Biochemist: The target is a VPA1267 family protein from Pseudomonadota: MANGRQLSRENFETFLVWMASKSDQDFQSLESRGVLSRTKVSRECGFSKSSLDQNPHIKKALRTLESELRDRGVLPSLVKRS

The starting binder is an antibody Fv, numbered sequentially along each chain: VH: EVQLVESGGGLVQPGKSLKLSCEASGFTLGNHDMHWVRQAPGRGLESVAYIEEETGETKYADAVKGRFTVSRDNAKNLLFLQMNILKSEDTAMYYCARGESHWKYWGQGTMVTVSS VL: DIQMTQSPSSLPASLGDRVTINCQASQDIFQFLNWYQQKPGKAPKLLIYYVNRLADGVPSRFSGSGSGRDSSFTISSLESEDIGSYYCQQSDEEPFTFGPGTKLEIK

Backbone model:
């Protein structure tokens, strides 16, 4: 079986390829409650939701992607909390 | 749209303190990781300080640990860098930047000169 | 901390040249490698992220490649507006560190 670092690297590389293949319209169709649906993202990438949620590299890249999509209006802005 | 504007730079004597501000507009500062980066005249870029969006956790370059403190006022959309016990080697242009995996938004910088 | 090196430190080139700048990290940084351009008196501008992805509005003559510890940045045909300094940056582990920079000059 692959070690955790090897699997983490492979899943992250898969995620980056997946992300590059998507248009803003594609991302908009993945929106759920103001974020990209982790269930749909993991399904399209071909690995489990648990693997997606526990991968620190994917989490960082996904946060960055959502931030960029909000800047462009593809995802709704987050509500400010005082 | 998204803008960052630094202020508070100036000429100070060694051993003194200075507080820099970074005003964010076009986004909610508390929803993003924020960074301070400096560049000594004629030199390269050096990350100085960082504050994490979710936890408020801060990290510092070794050269400034114990002397510099990053903080934020989310209600006013401001990021701060408190610089204590300033040294001549702290002379630099100071930028704030927004980002996680890559940093698209930078301020114009504010100059800090530490000289007797 | 992750150490970043960059070569060459200074790069004189002619218009139309193919220009390559190399960057090396002290450990595997996955695809968290960015390239910035800095013009004198200006803030850095993001050109490339995730090793080879162009930022919005960046001309296609810019490209990146690499994996693991080693990355490179290429301008396929140098234009006068490309004068400036170029920095690689790792964003895998805090503190996110920059290479020492490459000053690109038209000779």
């Amino acid at each position: 079986m692959a070690n955790g670092r090897q699997l983490s690297r492979e899943n992250f590389e898969t995620f980056l390829v997946w992300m590059a293949s998507k248009s803003d319209q594609d991302f908009q169709s993945l929106e759920s409650r103001g974020v990209l649906s982790r269930t749909k993202v993991s399904r399209e990438c071909g690995f489990s939701k648990s693997s997606l949620d526990q991968n620190p590299h994917i989490k960082k890249a996904l946060r960055t992607l959502e931030s960029e999509l909000r800047d462009r209006g593809v995802l709704p802005s987050l509500v400010k909390r005082s | 749209e998204v803008q960052l504007v630094e202020s508070g730079g100036g000429l100070v004597q060694p051993g003194k303190s200075l507080k820099l501000s970074c005003e964010a507009s076009g986004f909610t500062l508390g929803n993003h990781d924020m960074h301070w980066v400096r560049q000594a005249p004629g030199r390269g870029l050096e990350s100085v300080a960082y504050i994490e969006e979710e936890t408020g956790e801060t990290k510092y370059a070794d050269a400034v640990k114990g002397r510099f403190t990053v903080s934020r006022d989310n209600a006013k959309n401001l990021l701060f860098l408190q610089m204590n016990i300033l040294k001549s080697e702290d002379t630099a242009m100071y930028y704030c930047a927004r980002g996680e995996s890559h940093w698209k938004y930078w301020g114009q910088g504010t100059m800090v000169t530490v000289s007797s | 901390d992750i150490q970043m090196t960059q070569s060459p430190s200074s790069l004189p080139a002619s218009l139309g040249d193919r220009v390559t700048i190399n960057c090396q990290a002290s450990q595997d940084i996955f695809q968290f490698l960015n390239w910035y351009q800095q013009k004198p008196g200006k803030a850095p501008k993001l050109l490339i992220y995730y090793v080879n992805r162009l930022a919005d509005g960046v001309p296609s003559r810019f490209s990146g490649s690499g994996s693991g510890r080693d990355s490179s940045f290429t301008i396929s045909s140098l234009e006068s507006e490309d004068i400036g300094s170029y920095y690689c940056q790792q964003s895998d582990e805090e503190p996110f560190t920059f290479g020492p920079g490459t000053k690109l000059e038209i000779k």

How does it sit?

Structural biologist: Nothing here is measured; all structures and binding effects are a model's predictions. The light chain lays aromatic rings against target Phe12, Leu16, Met19 and His57. The heavy chain makes mostly polar contacts along a helix bearing target Arg63, Thr64, Ser67, Glu68 and Asp71.

Biochemist: Light-chain Phe30 rests against target Arg5, Arg9, Phe12 and His57, and light-chain Ser91 makes a backbone hydrogen bond to target Lys60. Tell me plainly whether F30Y/S91N helps or harms binding.

Structural biologist: It is predicted to harm. Tyr30 keeps only target Arg9, and Asn91 merely grazes target His57. Lost aromatic packing may be responsible, but the swaps cannot be judged separately.

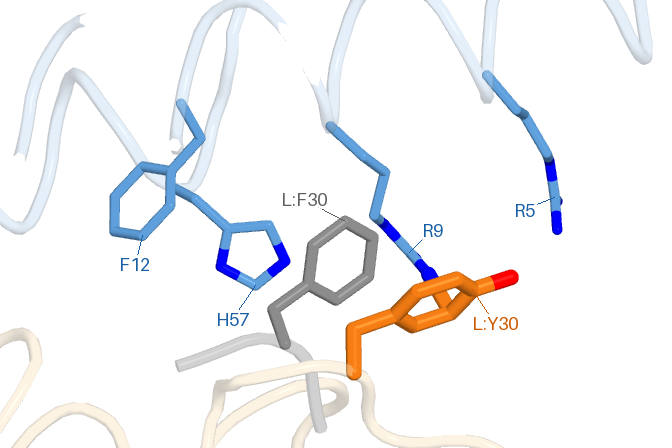
Light-chain F30Y, old side chain gray and new orange, with target Arg5, Arg9, Phe12 and His57 in blue. Only one of the repeated predictions is pictured each time, with dashes for its possible hydrogen bonds; some don't hold up in repeat predictions, and the text doesn't count them.

Biochemist: Light-chain Asp92 hydrogen-bonds to target His57 and, through its backbone, target Lys60. Is D92L worse at binding than the parent, our best design so far?

Structural biologist: Yes, it is predicted to be worse. Leucine keeps the backbone bond but cannot hydrogen-bond to target His57, suggesting that a polar side chain belongs here.

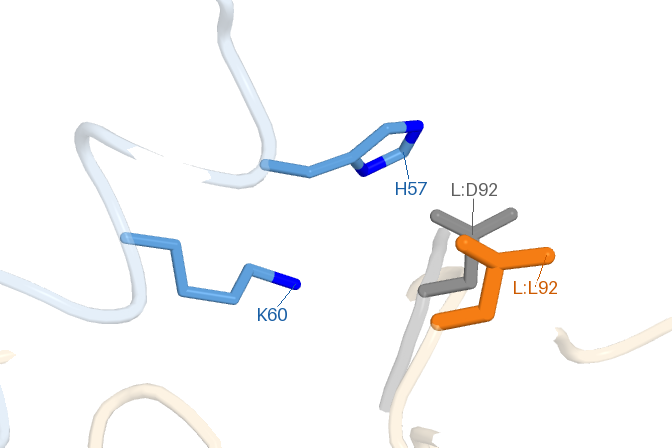
Light-chain D92L with target His57 and Lys60.

Biochemist: Heavy-chain Trp103 has no lasting contact with the target. Is W103Y likely to strengthen binding?

Structural biologist: Yes, that is the prediction, and this becomes the parent. Tyrosine makes no lasting contact either, so the contacts do not explain the gain.

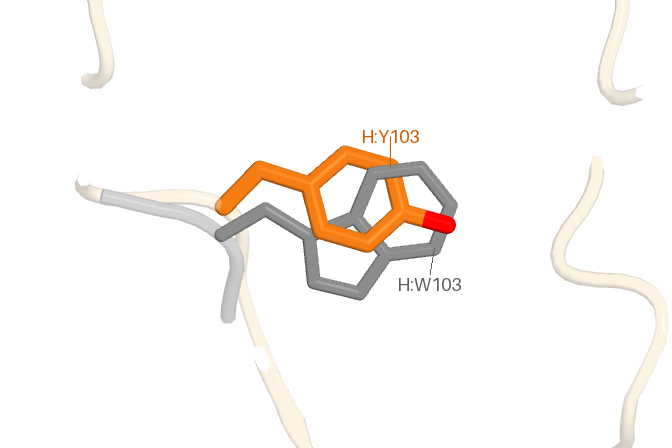
Heavy-chain W103Y, with no target residue near enough to draw.

Biochemist: Light-chain Phe32 lies against target Phe12, His57 and Lys60. What is the expected outcome of F32N?

Structural biologist: Predicted binding is about unchanged, so the parent stays. Asparagine still touches target Phe12 and adds a hydrogen bond to target His57, perhaps offsetting the lost ring.

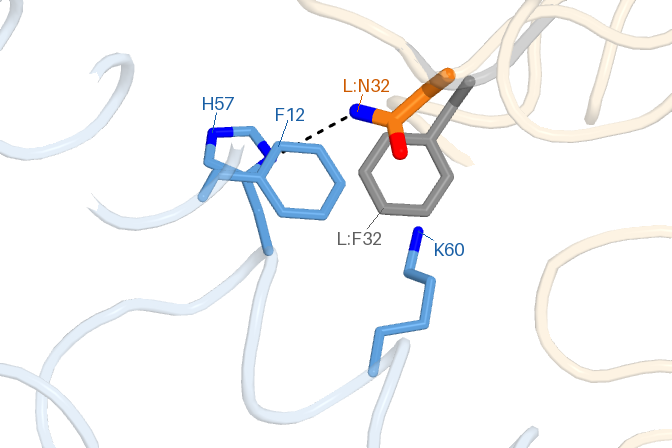
Light-chain F32N with target Phe12, His57 and Lys60.

Biochemist: Heavy-chain His102 hydrogen-bonds to target Glu68. What would you expect from H102Y?

Structural biologist: Expect stronger binding, probably; the swap is carried forward. Tyrosine keeps that bond and leans on target Thr64, while heavy-chain Lys104 gains a salt bridge to target Glu68. A larger ring with a polar tip may fit this helix better.

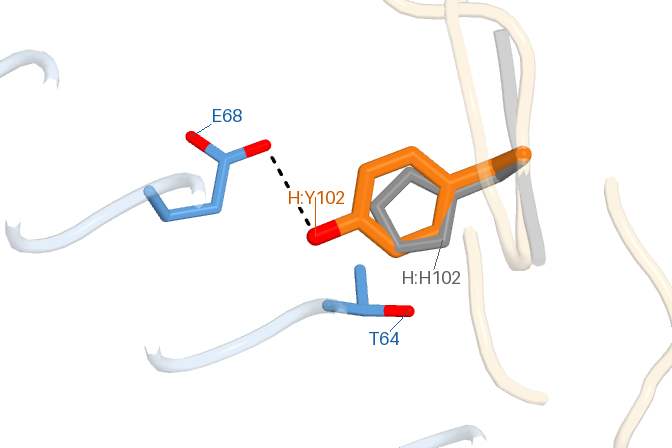
Heavy-chain H102Y with target Thr64 and Glu68.

Biochemist: Heavy-chain Lys104 now lies against target Glu68 and pairs with its charge. Does K104S help or harm?

Structural biologist: It harms predicted binding. Serine still hydrogen-bonds to target Glu68, but a short neutral group probably cannot replace lysine's charge and packing.

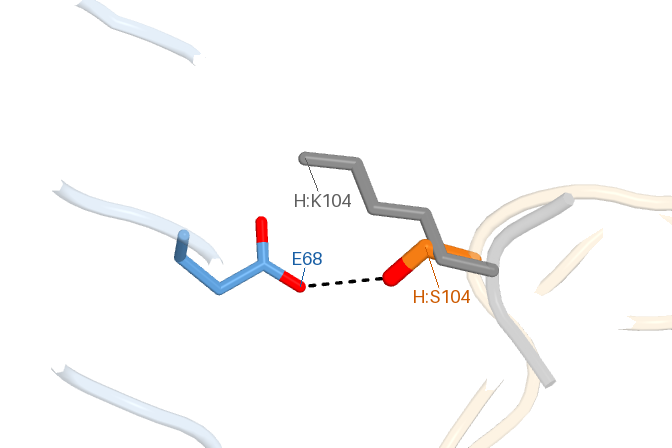
Heavy-chain K104S with target Glu68.

Biochemist: In this parent, light-chain Phe32 still touches target Phe12, His57 and Lys60. Is F32N worse in this setting?

Structural biologist: No, it is modelled as roughly equivalent, and Phe32 stays. Asparagine again trades some packing for a hydrogen bond to target His57, apparently an even exchange.

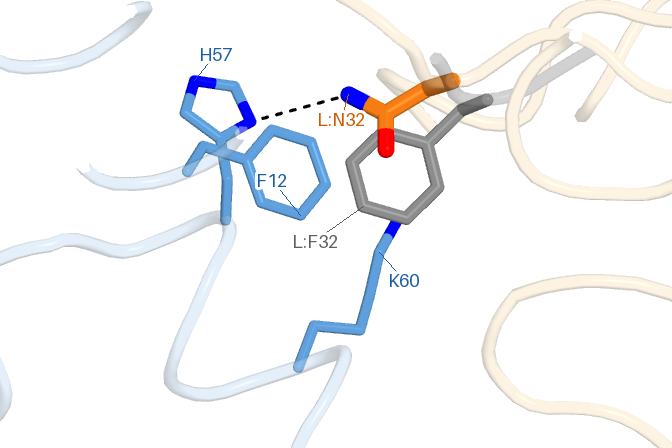
Light-chain F32N beside target Phe12, His57 and Lys60.

Biochemist: Light-chain Tyr50 covers target Leu16, Met19 and Ala61. Is Y50I likely to strengthen binding?

Structural biologist: No, it is predicted to weaken it greatly. Isoleucine reaches only target Leu16. Hydrophobicity alone seems insufficient: a compact, branched side chain cannot span the patch as the ring does.

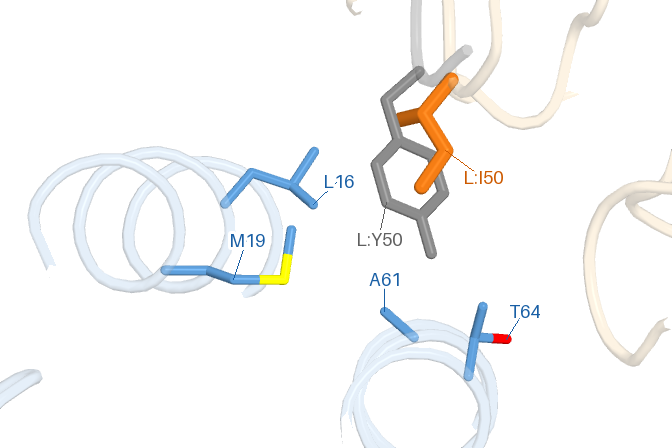
Light-chain Y50I with target Leu16, Met19, Ala61 and Thr64.

Biochemist: Heavy-chain Ser101 nestles against target Thr64 and hydrogen-bonds to it. What is the expected outcome of S101G?

Structural biologist: Sharply diminished binding is predicted. Glycine loses hold of target Thr64, and some light-chain packing goes too. The missing contact probably matters, and glycine may also loosen the loop.

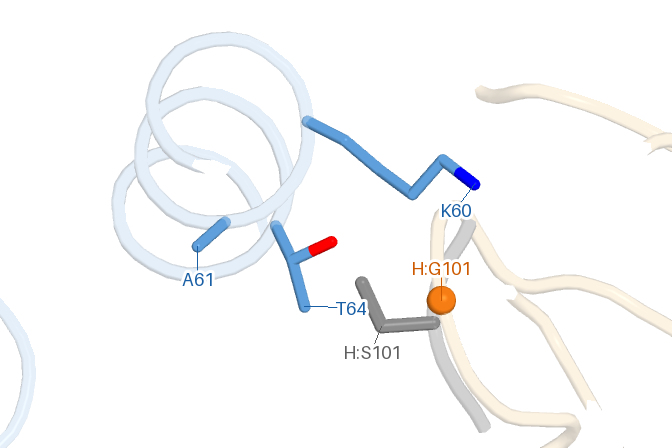
Heavy-chain S101G with target Lys60, Ala61 and Thr64.

Biochemist: Heavy-chain Glu53 forms salt bridges with target Arg63 and Lys80, while light-chain Asp92 bonds to target His57 and Lys60. What would you expect from heavy-chain E53R/light-chain D92N?

Structural biologist: Expect stronger binding; both swaps enter the parent. Asn92 keeps the bond to target His57, and Arg53 lies against target Arg63 despite their like charges. Heavy-chain Glu100 gains contacts with target Lys60, Thr64 and Ser67, which may explain the improvement, though neither swap can take the credit alone.

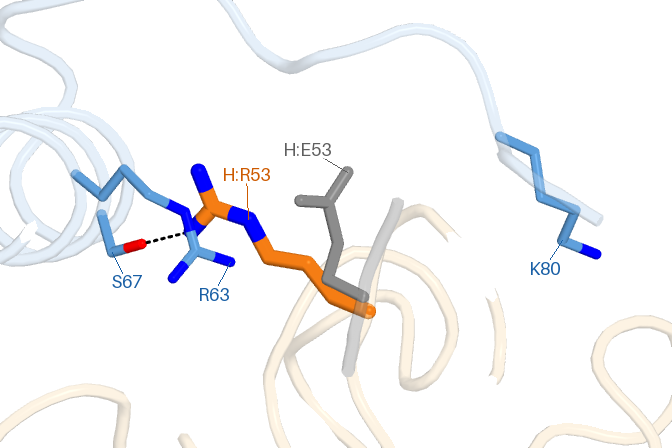
Heavy-chain E53R with target Arg63, Ser67 and Lys80.

Biochemist: Heavy-chain Ser101 still touches and hydrogen-bonds to target Thr64. Tell me plainly whether S101Q helps or harms.

Structural biologist: Neither, really, by prediction, so serine stays. Glutamine loses the hydrogen bond but rests against target Lys60 and Thr64. Taken with the glycine trial, this suggests that side-chain contact matters more than that particular bond.

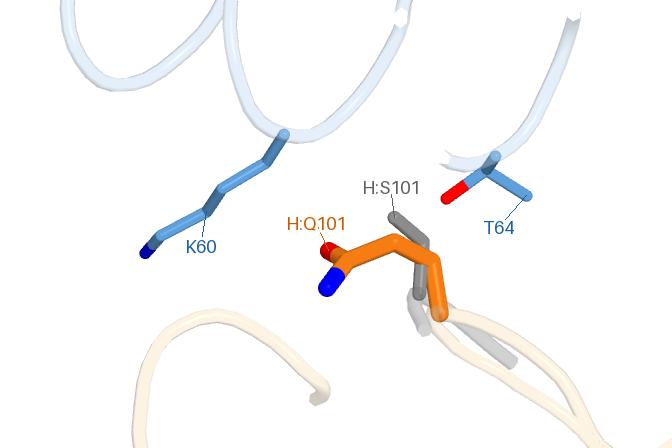
Heavy-chain S101Q with target Lys60 and Thr64.

Biochemist: Take that serine on target Thr64 together with light-chain Phe32 on target Phe12, His57 and Lys60. Is heavy-chain S101L/light-chain F32W worse than the parent?

Structural biologist: Yes, predicted binding is far worse. Trp32 keeps the ring's contacts and adds a hydrogen bond to target His57, but Leu101 touches only target Lys60, and heavy-chain Asp33 loses its salt bridge to target Arg63. The added bulk may shift the heavy chain off target Thr64; either swap could contribute.

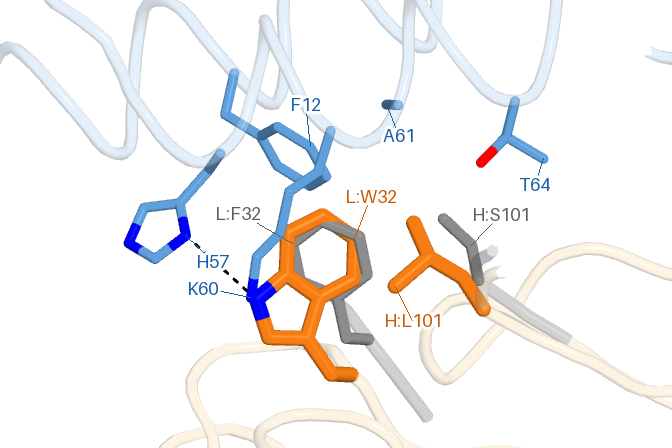
Light-chain F32W and heavy-chain S101L with target Phe12, His57, Lys60, Ala61 and Thr64.

Biochemist: Heavy-chain Arg53 sits against target Arg63, positive beside positive. Is R53G likely to strengthen binding?

Structural biologist: No, it is predicted to be neutral, and arginine stays. Glycine makes no lasting contact, so relief of repulsion may balance lost packing. The earlier paired gain probably does not depend on arginine itself.

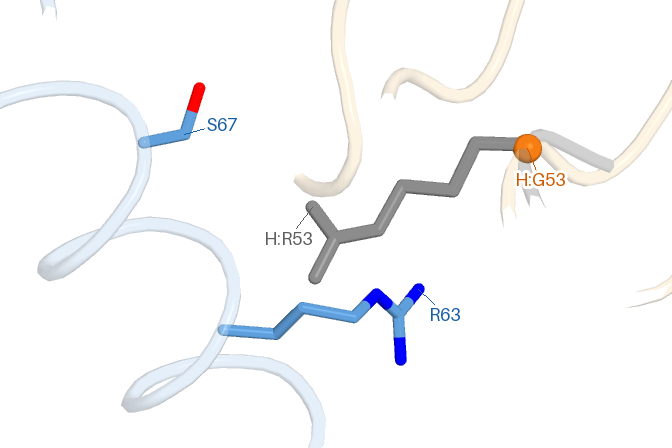
Heavy-chain R53G with target Arg63 and Ser67.

Biochemist: Heavy-chain Ser101 and Tyr102 both touch target Thr64, and hydrogen-bond to target Thr64 and Glu68 respectively. What is the expected outcome of S101G/Y102G?

Structural biologist: Much weaker predicted binding. Neither glycine holds the target, and neighboring heavy-chain Glu100 and Lys104 lose contacts, perhaps because the loop slackens. S101G alone is already costly, so the share due to Y102G is unclear.

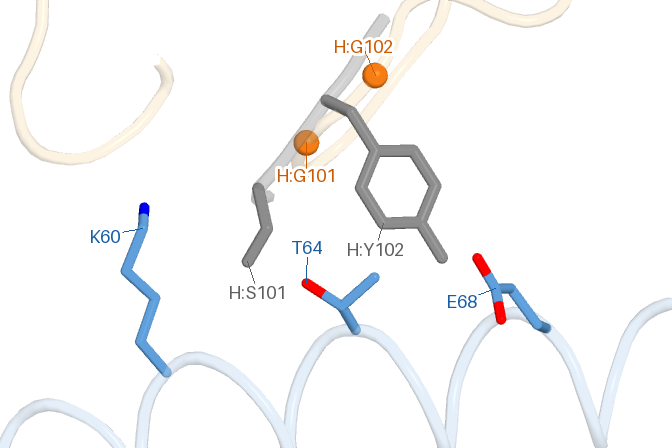
Heavy-chain S101G/Y102G with target Lys60, Thr64 and Glu68.

Biochemist: Heavy-chain Glu54 lies along target Arg81 and forms a salt bridge with it. What would you expect from E54T?

Structural biologist: Expect roughly unchanged binding; the parent stays. Threonine gives up target Arg81 and only brushes target Arg63. The lost bridge involves the target's terminal loop, where mobility may make it worth little.

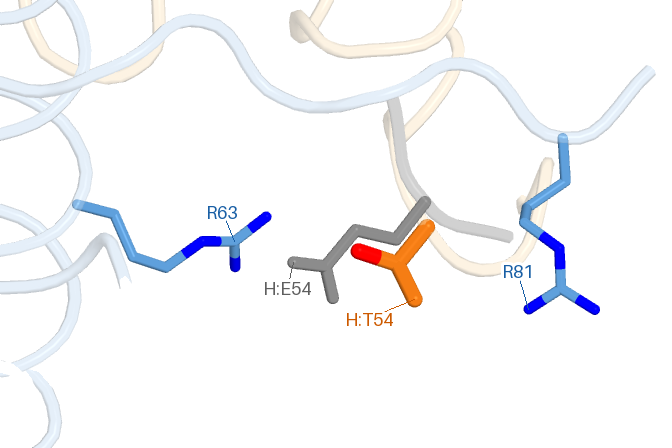
Heavy-chain E54T with target Arg63 and Arg81.

Biochemist: Which design comes out best overall?

Structural biologist: The one carrying heavy-chain E53R/H102Y/W103Y and light-chain D92N. It is predicted to bind far better than the start, with a confidently modelled interface: VH: EVQLVESGGGLVQPGKSLKLSCEASGFTLGNHDMHWVRQAPGRGLESVAYIERETGETKYADAVKGRFTVSRDNAKNLLFLQMNILKSEDTAMYYCARGESYYKYWGQGTMVTVSS VL: DIQMTQSPSSLPASLGDRVTINCQASQDIFQFLNWYQQKPGKAPKLLIYYVNRLADGVPSRFSGSGSGRDSSFTISSLESEDIGSYYCQQSNEEPFTFGPGTKLEIK

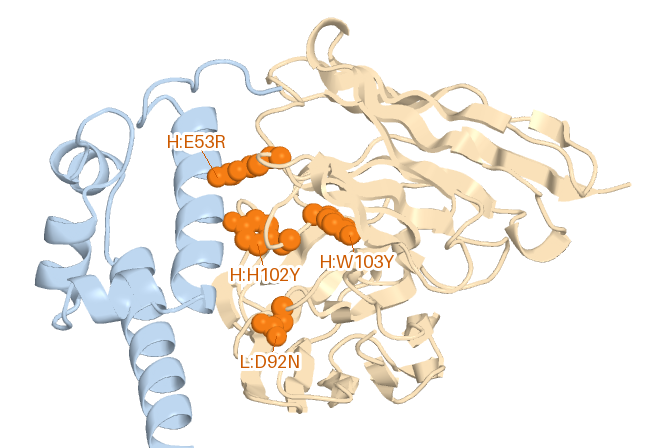
The final complex, target pale blue and binder pale orange, with side chains that differ from the start as orange spheres.

Biochemist: So what does this target want from a binder?

Structural biologist: On the heavy chain, the predictions favor a loop fitted to target Thr64 and Glu68: serine or glutamine at 101 to touch the threonine, tyrosine at 102 to reach both, and lysine at 104 to pair with the glutamate. They also prefer tyrosine to tryptophan at 103, for unclear reasons.

On the light chain, they favor a broad ring at 50 over target Leu16 and Met19, and a hydrogen-bonding side chain at 92 for target His57. Light-chain Phe30 and Ser91 seem worth keeping, though the evidence covers them only as a pair. Light-chain 32 tolerates asparagine, heavy-chain 53 glycine, and heavy-chain 54 threonine.

The predictions argue most strongly against isoleucine at light-chain 50, glycine at heavy-chain 101, and adding hydrophobic bulk at heavy-chain 101 and light-chain 32 together.